User: The target is a bacterial Imm33 domain-containing immunity protein: MAKKIFKLSADEIVSFVPGYGGCIASDRITVDGAPVGYMYRDAPFRPEDSGWCFLAGDEDEAYMADETKHEVYDVNTIANYDPDIVPFLDAEEGSHFARDEDGIFQPVEEDDEEEGDD

The starting nanobody is: QVQLQESGGGLVQPGGSLRLSCAASGSISRILSMGWYRQTPGNQRELVATIRPAGITVYADSLKGRFTISRENAENTVYLQMNSLKPEDTAIYYCKYAGLLSPFSVAAYWGQGTQVTVSS

Where do they meet?

Model: All structures and binding effects here are computed, not measured. Numbering runs sequentially along each chain, without an antibody scheme. The nanobody's CDR1 lies against target Y38, Y40 and the acidic stretch around E59. CDR2 meets target I24, D42, F45, D49 and H70. CDR3 reaches from target Y38 across the H96 to D100 strand to the acidic tail around E110. Each step is compared with the parent sequence, the best design so far.

User: Is complex formation predicted to be favoured or disfavoured by K96Y+V106S?

Model: Strongly disfavoured. In the parent's CDR3, K96 forms a salt bridge with target E110, while V106 packs against target H96 and E110 and shares a backbone hydrogen bond with target D111. The variant has no reliable pose, and this step cannot separate the lost charge from the lost hydrophobic bulk.

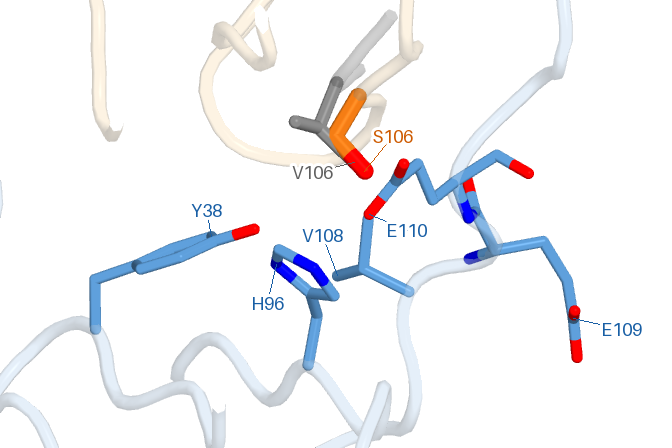
V106S laid onto the parent's pose near target H96, V108 and E110, with the old side chain gray, the new one orange and target residues blue. In every panel, a dashed line is a polar contact in that particular model; some don't hold up in repeat predictions, and the text doesn't count them.

User: Does V106R weaken or strengthen predicted binding?

Model: It weakens it. The model cannot place this variant with confidence, so arginine's contacts are unknown. A positive charge might seem suited to the acidic tail, but valine's compact fit beside target H96 and E110 probably matters more.

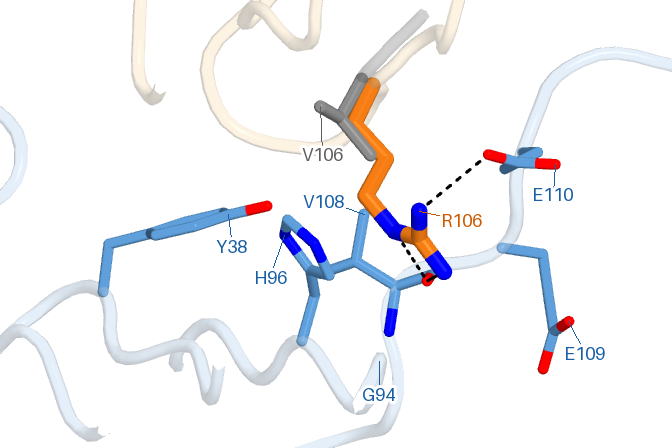
V106R with target Y38, H96, V108 and E110.

User: Tell me what L32I does to predicted affinity.

Model: It leaves it about unchanged. In CDR1, leucine packs against target Y38 and Y40. Isoleucine keeps the packing and backbone hydrogen bond with Y40 but loses Y38, while binder R71 gains a salt bridge with target E67. These changes may offset each other, and the parent keeps leucine.

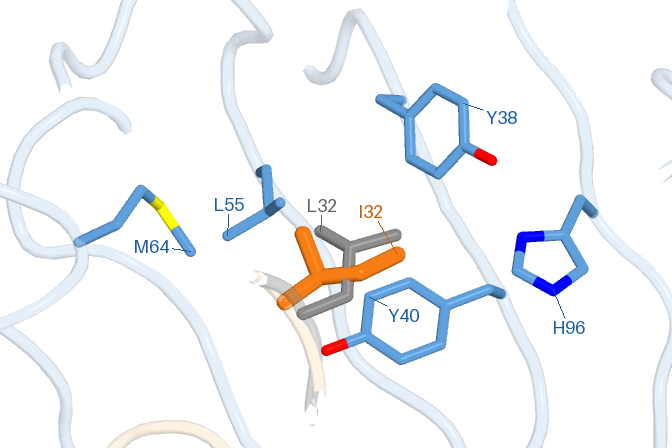
L32I with target Y38, Y40 and L55.

User: Is the computed effect of G55H on affinity positive, negative, or null?

Model: Essentially null. This CDR2 glycine only grazes target E67, whereas histidine packs against it and forms a hydrogen bond. The added contact brings no evident gain, so glycine stays.

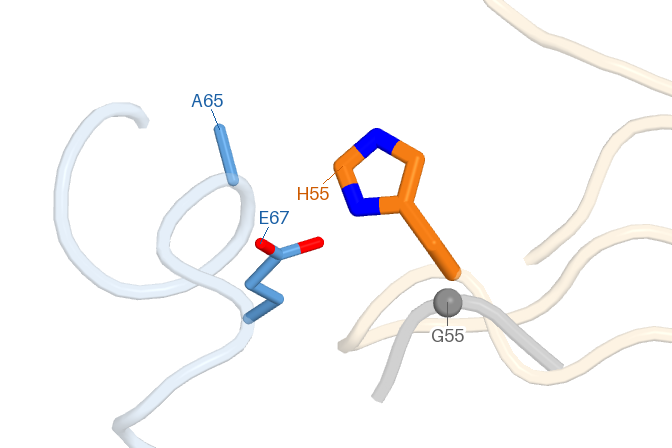
G55H with target A65 and E67.

User: Would you expect V106I to loosen the binder's hold?

Model: Yes, it is predicted to loosen it greatly, and no dependable pose emerges. Isoleucine is just one carbon larger than valine and similarly hydrophobic. The spot beside target H96 and E110 therefore seems to need a precise shape, perhaps to keep the backbone paired with target D111.

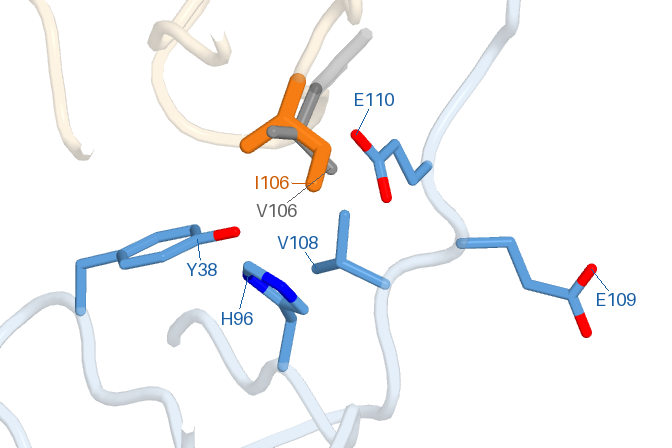
V106I with target Y38, H96, V108 and E110.

User: Does R52S favour or disfavour the complex in the model?

Model: It disfavours it heavily. In CDR2, R52 packs against target I24 and D42 and forms a salt bridge with target D49. The variant's placement is uncertain, but serine has neither the reach nor the charge for that job, which likely explains the loss.

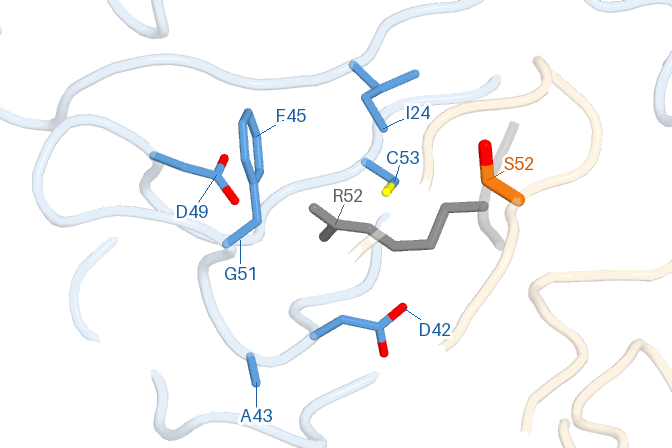
R52S laid onto the parent's pose, with target I24, D42 and D49.

User: Does K96Y alone weaken or strengthen predicted binding?

Model: It weakens it sharply, leaving no trustworthy pose. Neutral, bulky tyrosine cannot reproduce lysine's salt bridge to target E110. This replacement is enough for a loss like that of K96Y+V106S, so serine's own effect remains unknown.

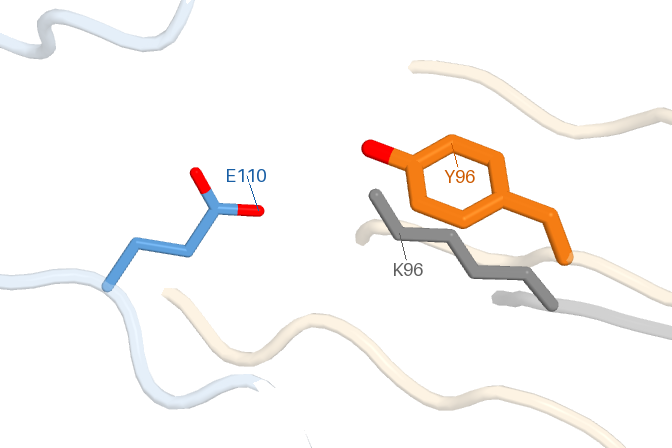
K96Y with target E110.

User: Tell me what I28K does to computed affinity.

Model: It leaves it much the same. This CDR1 isoleucine hardly reaches target E61. Lysine packs against that glutamate but forms no salt bridge, suggesting that a nearby opposite charge is not enough. The replacement is not kept.

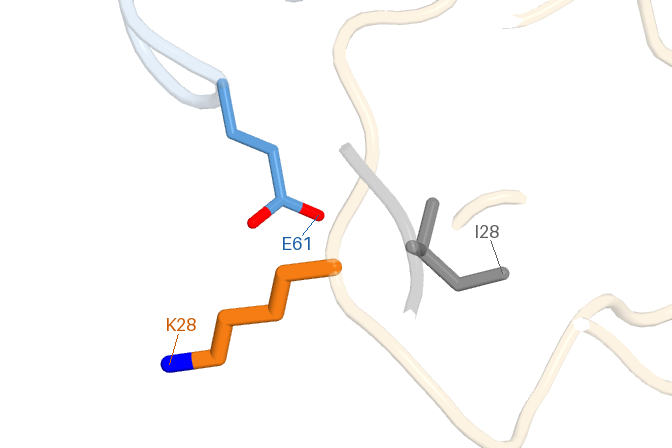
I28K with target E61.

User: Is the predicted effect of L100I positive, negative, or null?

Model: Negative. In CDR3, L100 rests against target Y38, and the isoleucine variant cannot be positioned reliably. Moving the side chain's branch next to the backbone may spoil the fit against the ring.

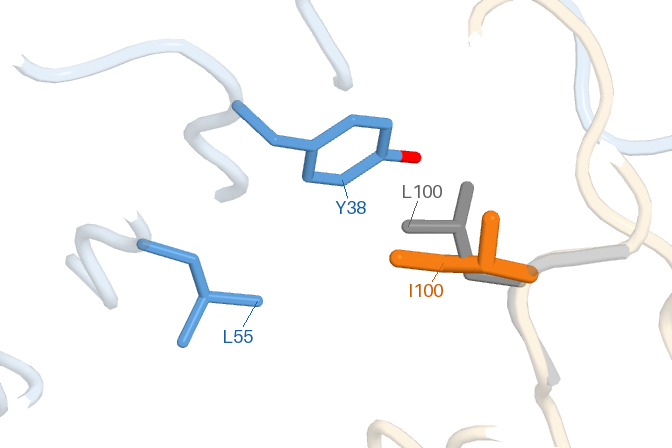
L100I with target Y38 and L55.

User: Would you expect R30T+V106R to loosen the hold?

Model: Yes, severely in the prediction, with no convincing pose. In CDR1, R30 hydrogen-bonds to the backbone of target G57 and E59 and packs along target E59, D60, E61 and M64. Threonine is probably too short for this. The pair fares worse than V106R alone, suggesting that R30T adds its own cost.

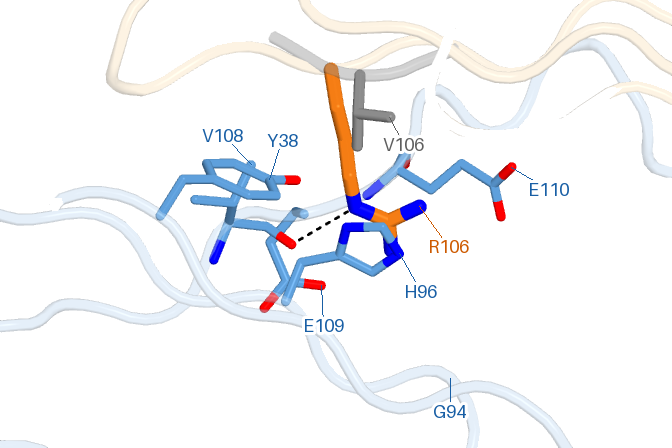
V106R, one of the two replacements, with target H96, V108 and E110.

User: Is complex formation predicted to be favoured or disfavoured by S33P?

Model: Strongly disfavoured, and the pose is unresolved. Binder S33 only brushes target D42, so lost contacts hardly explain this. Proline restricts the backbone and removes its amide hydrogen, which could distort CDR1 where binder L32 bonds to target Y40.

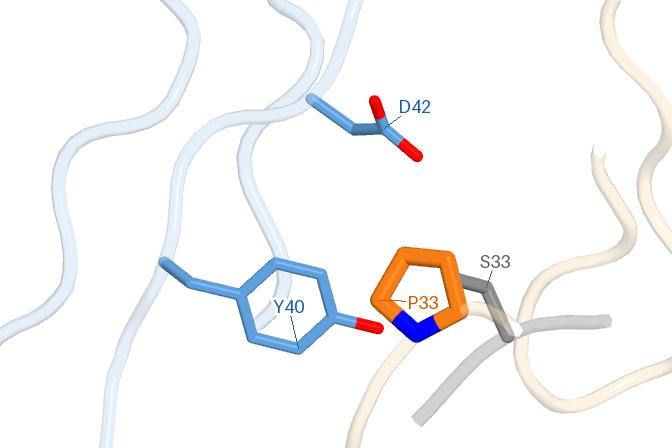
S33P with target Y40 and D42.

User: Does R30I+F104A weaken or strengthen modelled binding?

Model: It weakens it greatly, and the model settles on no clear pose. Isoleucine cannot make R30's side-chain hydrogen bonds to target G57 and E59. Alanine removes the CDR3 ring that lies on target A98, R99 and D100. Either or both could be responsible.

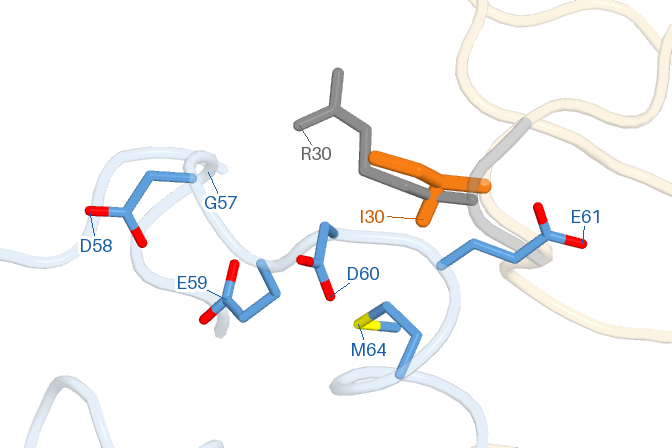
R30I with target G57, E59, D60, E61 and M64.

User: Tell me what A108T does to predicted affinity.

Model: It lowers it. Binder A108 packs against target E110 and shares backbone hydrogen bonds with target D111 and E113. The variant's geometry is in doubt, but a branched threonine may crowd this close pairing of chains.

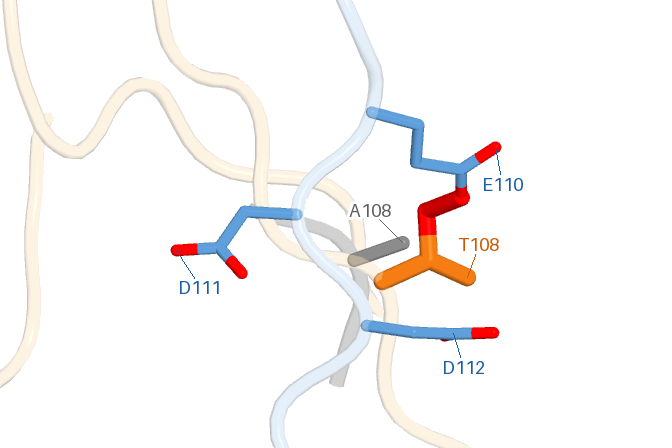
A108T with target E110, D111 and D112.

User: Is the computed effect of A54G positive, negative, or null?

Model: Positive. Alanine packs against target H70, while glycine instead makes a backbone hydrogen bond with target M64. Binder R52 gains a hydrogen bond to the backbone of target A43, and binder P53 gains packing on target Y40 and M64, though binder I56 loses target F45. Glycine's small size and flexibility plausibly let CDR2 settle better. A54G enters the parent sequence.

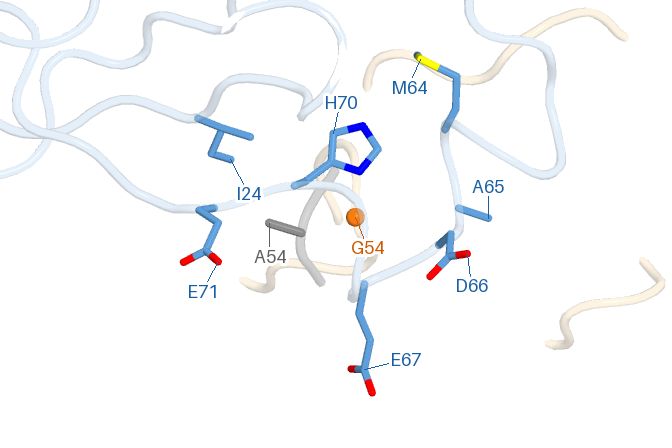
A54G with target M64, A65 and H70.

User: Would you expect P103L to loosen the hold?

Model: No, it is predicted to tighten it greatly. This CDR3 proline scarcely meets target Y38, whereas leucine packs against both Y38 and target G57. The longer hydrophobic side chain probably covers surface left open before, and removing proline may also relax the loop. P103L is carried forward.

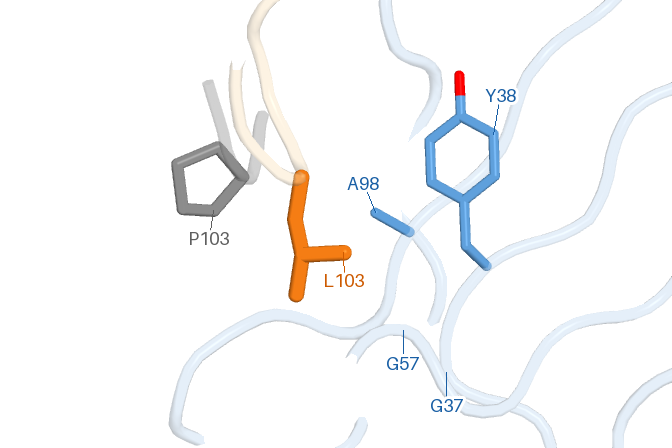
P103L with target G37, Y38, G57 and A98.

User: Does G54L+L100T favour or disfavour the modelled complex?

Model: It strongly disfavours it, and no pose is credible. Leucine adds bulk where binder G54 bonds to the backbone of target M64, while threonine puts a shorter, polar group where binder L100 meets target Y38. Both fit earlier trends, but their shares cannot be separated.

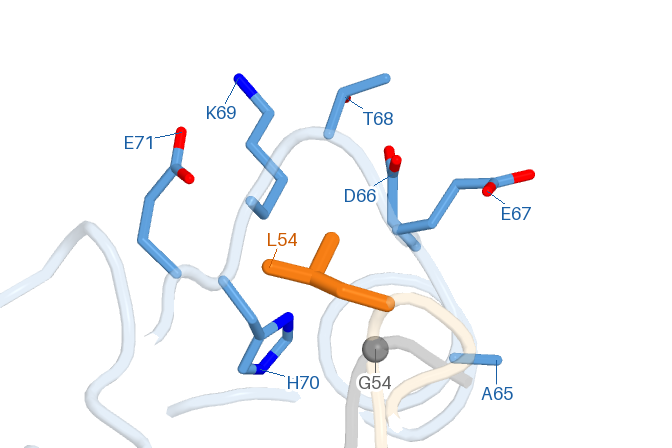
G54L laid onto the parent's pose, with target A65, E67 and H70.

User: Does P53V+V58A weaken or strengthen predicted binding?

Model: It strengthens it. Binder P53 packs against target Y40, M64 and H70; valine keeps the last two and trades Y40 for target C53 and L55. Binder V58 by now only skims target R46 and D49, whereas alanine packs against target F45.

Binder T50 gains a hydrogen bond to target D42, binder R52 packs on that same aspartate, and binder A107 meets target E113, although binder G54 loses its bond to target M64. Better hydrophobic fit is a plausible cause, but neither replacement can take the credit alone. Both join the parent.

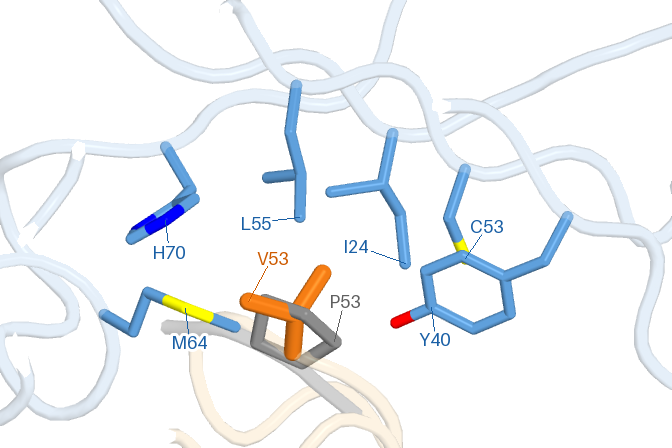
P53V with target Y40, C53, L55, M64 and H70.

User: Tell me what G55V does to predicted affinity.

Model: It lowers it sharply. Valine packs against target E67, which glycine barely reaches, but binder T50 loses its hydrogen bond to target D42. Histidine was tolerated here in an earlier parent, so size alone is an unlikely explanation. Valine's branching next to the backbone may strain CDR2, and glycine stays.

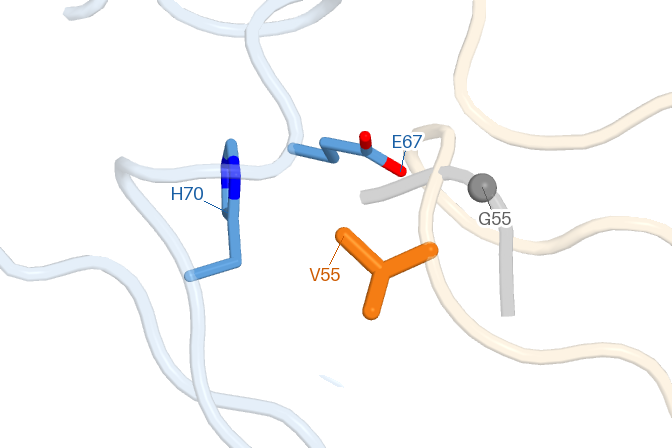
G55V with target E67 and H70.

User: Which design comes out best overall?

Model: The one carrying P53V+A54G+V58A+P103L, which has a confidently modelled interface and is predicted to bind far better than the start: QVQLQESGGGLVQPGGSLRLSCAASGSISRILSMGWYRQTPGNQRELVATIRVGGITAYADSLKGRFTISRENAENTVYLQMNSLKPEDTAIYYCKYAGLLSLFSVAAYWGQGTQVTVSS

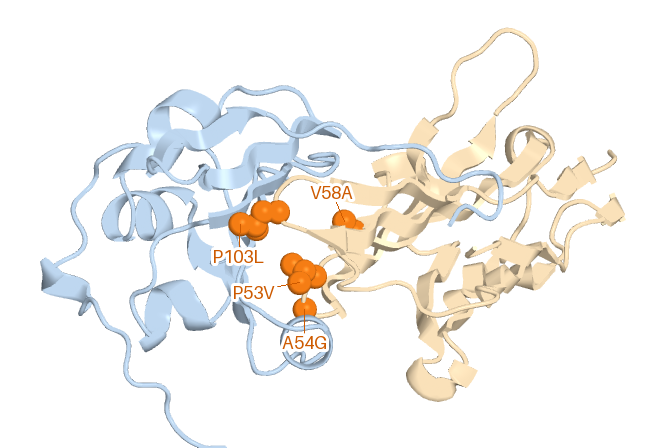
The final complex, with the target pale blue, the binder pale orange and side chains that differ from the start as orange spheres.

User: What does this target want from a binder?

Model: The predictions favour positive side chains that reach specific partners: binder R52 for target D42 and D49, K96 for target E110, and probably R30 for the backbone of target G57 and E59. Adding positive charge at binder 28 or 106 does not help.

They also favour closely fitted hydrophobic groups. Leucines at binder 100 and 103 cover target Y38, and binder 32 accepts leucine or isoleucine against target Y40. Valine at binder 53, against target C53, L55 and M64, is favoured together with alanine at binder 58, against target F45. Binder F104 covers target A98 and V108 in the final model, though it is never tested alone.

Where the backbones run close, compact residues fare best: glycine at binder 54, and V106 and A108 pairing with the target's acidic tail. The predictions argue against enlarging those two, shortening R52, or placing tyrosine at binder 96, proline at 33, valine at 55 or isoleucine at 100.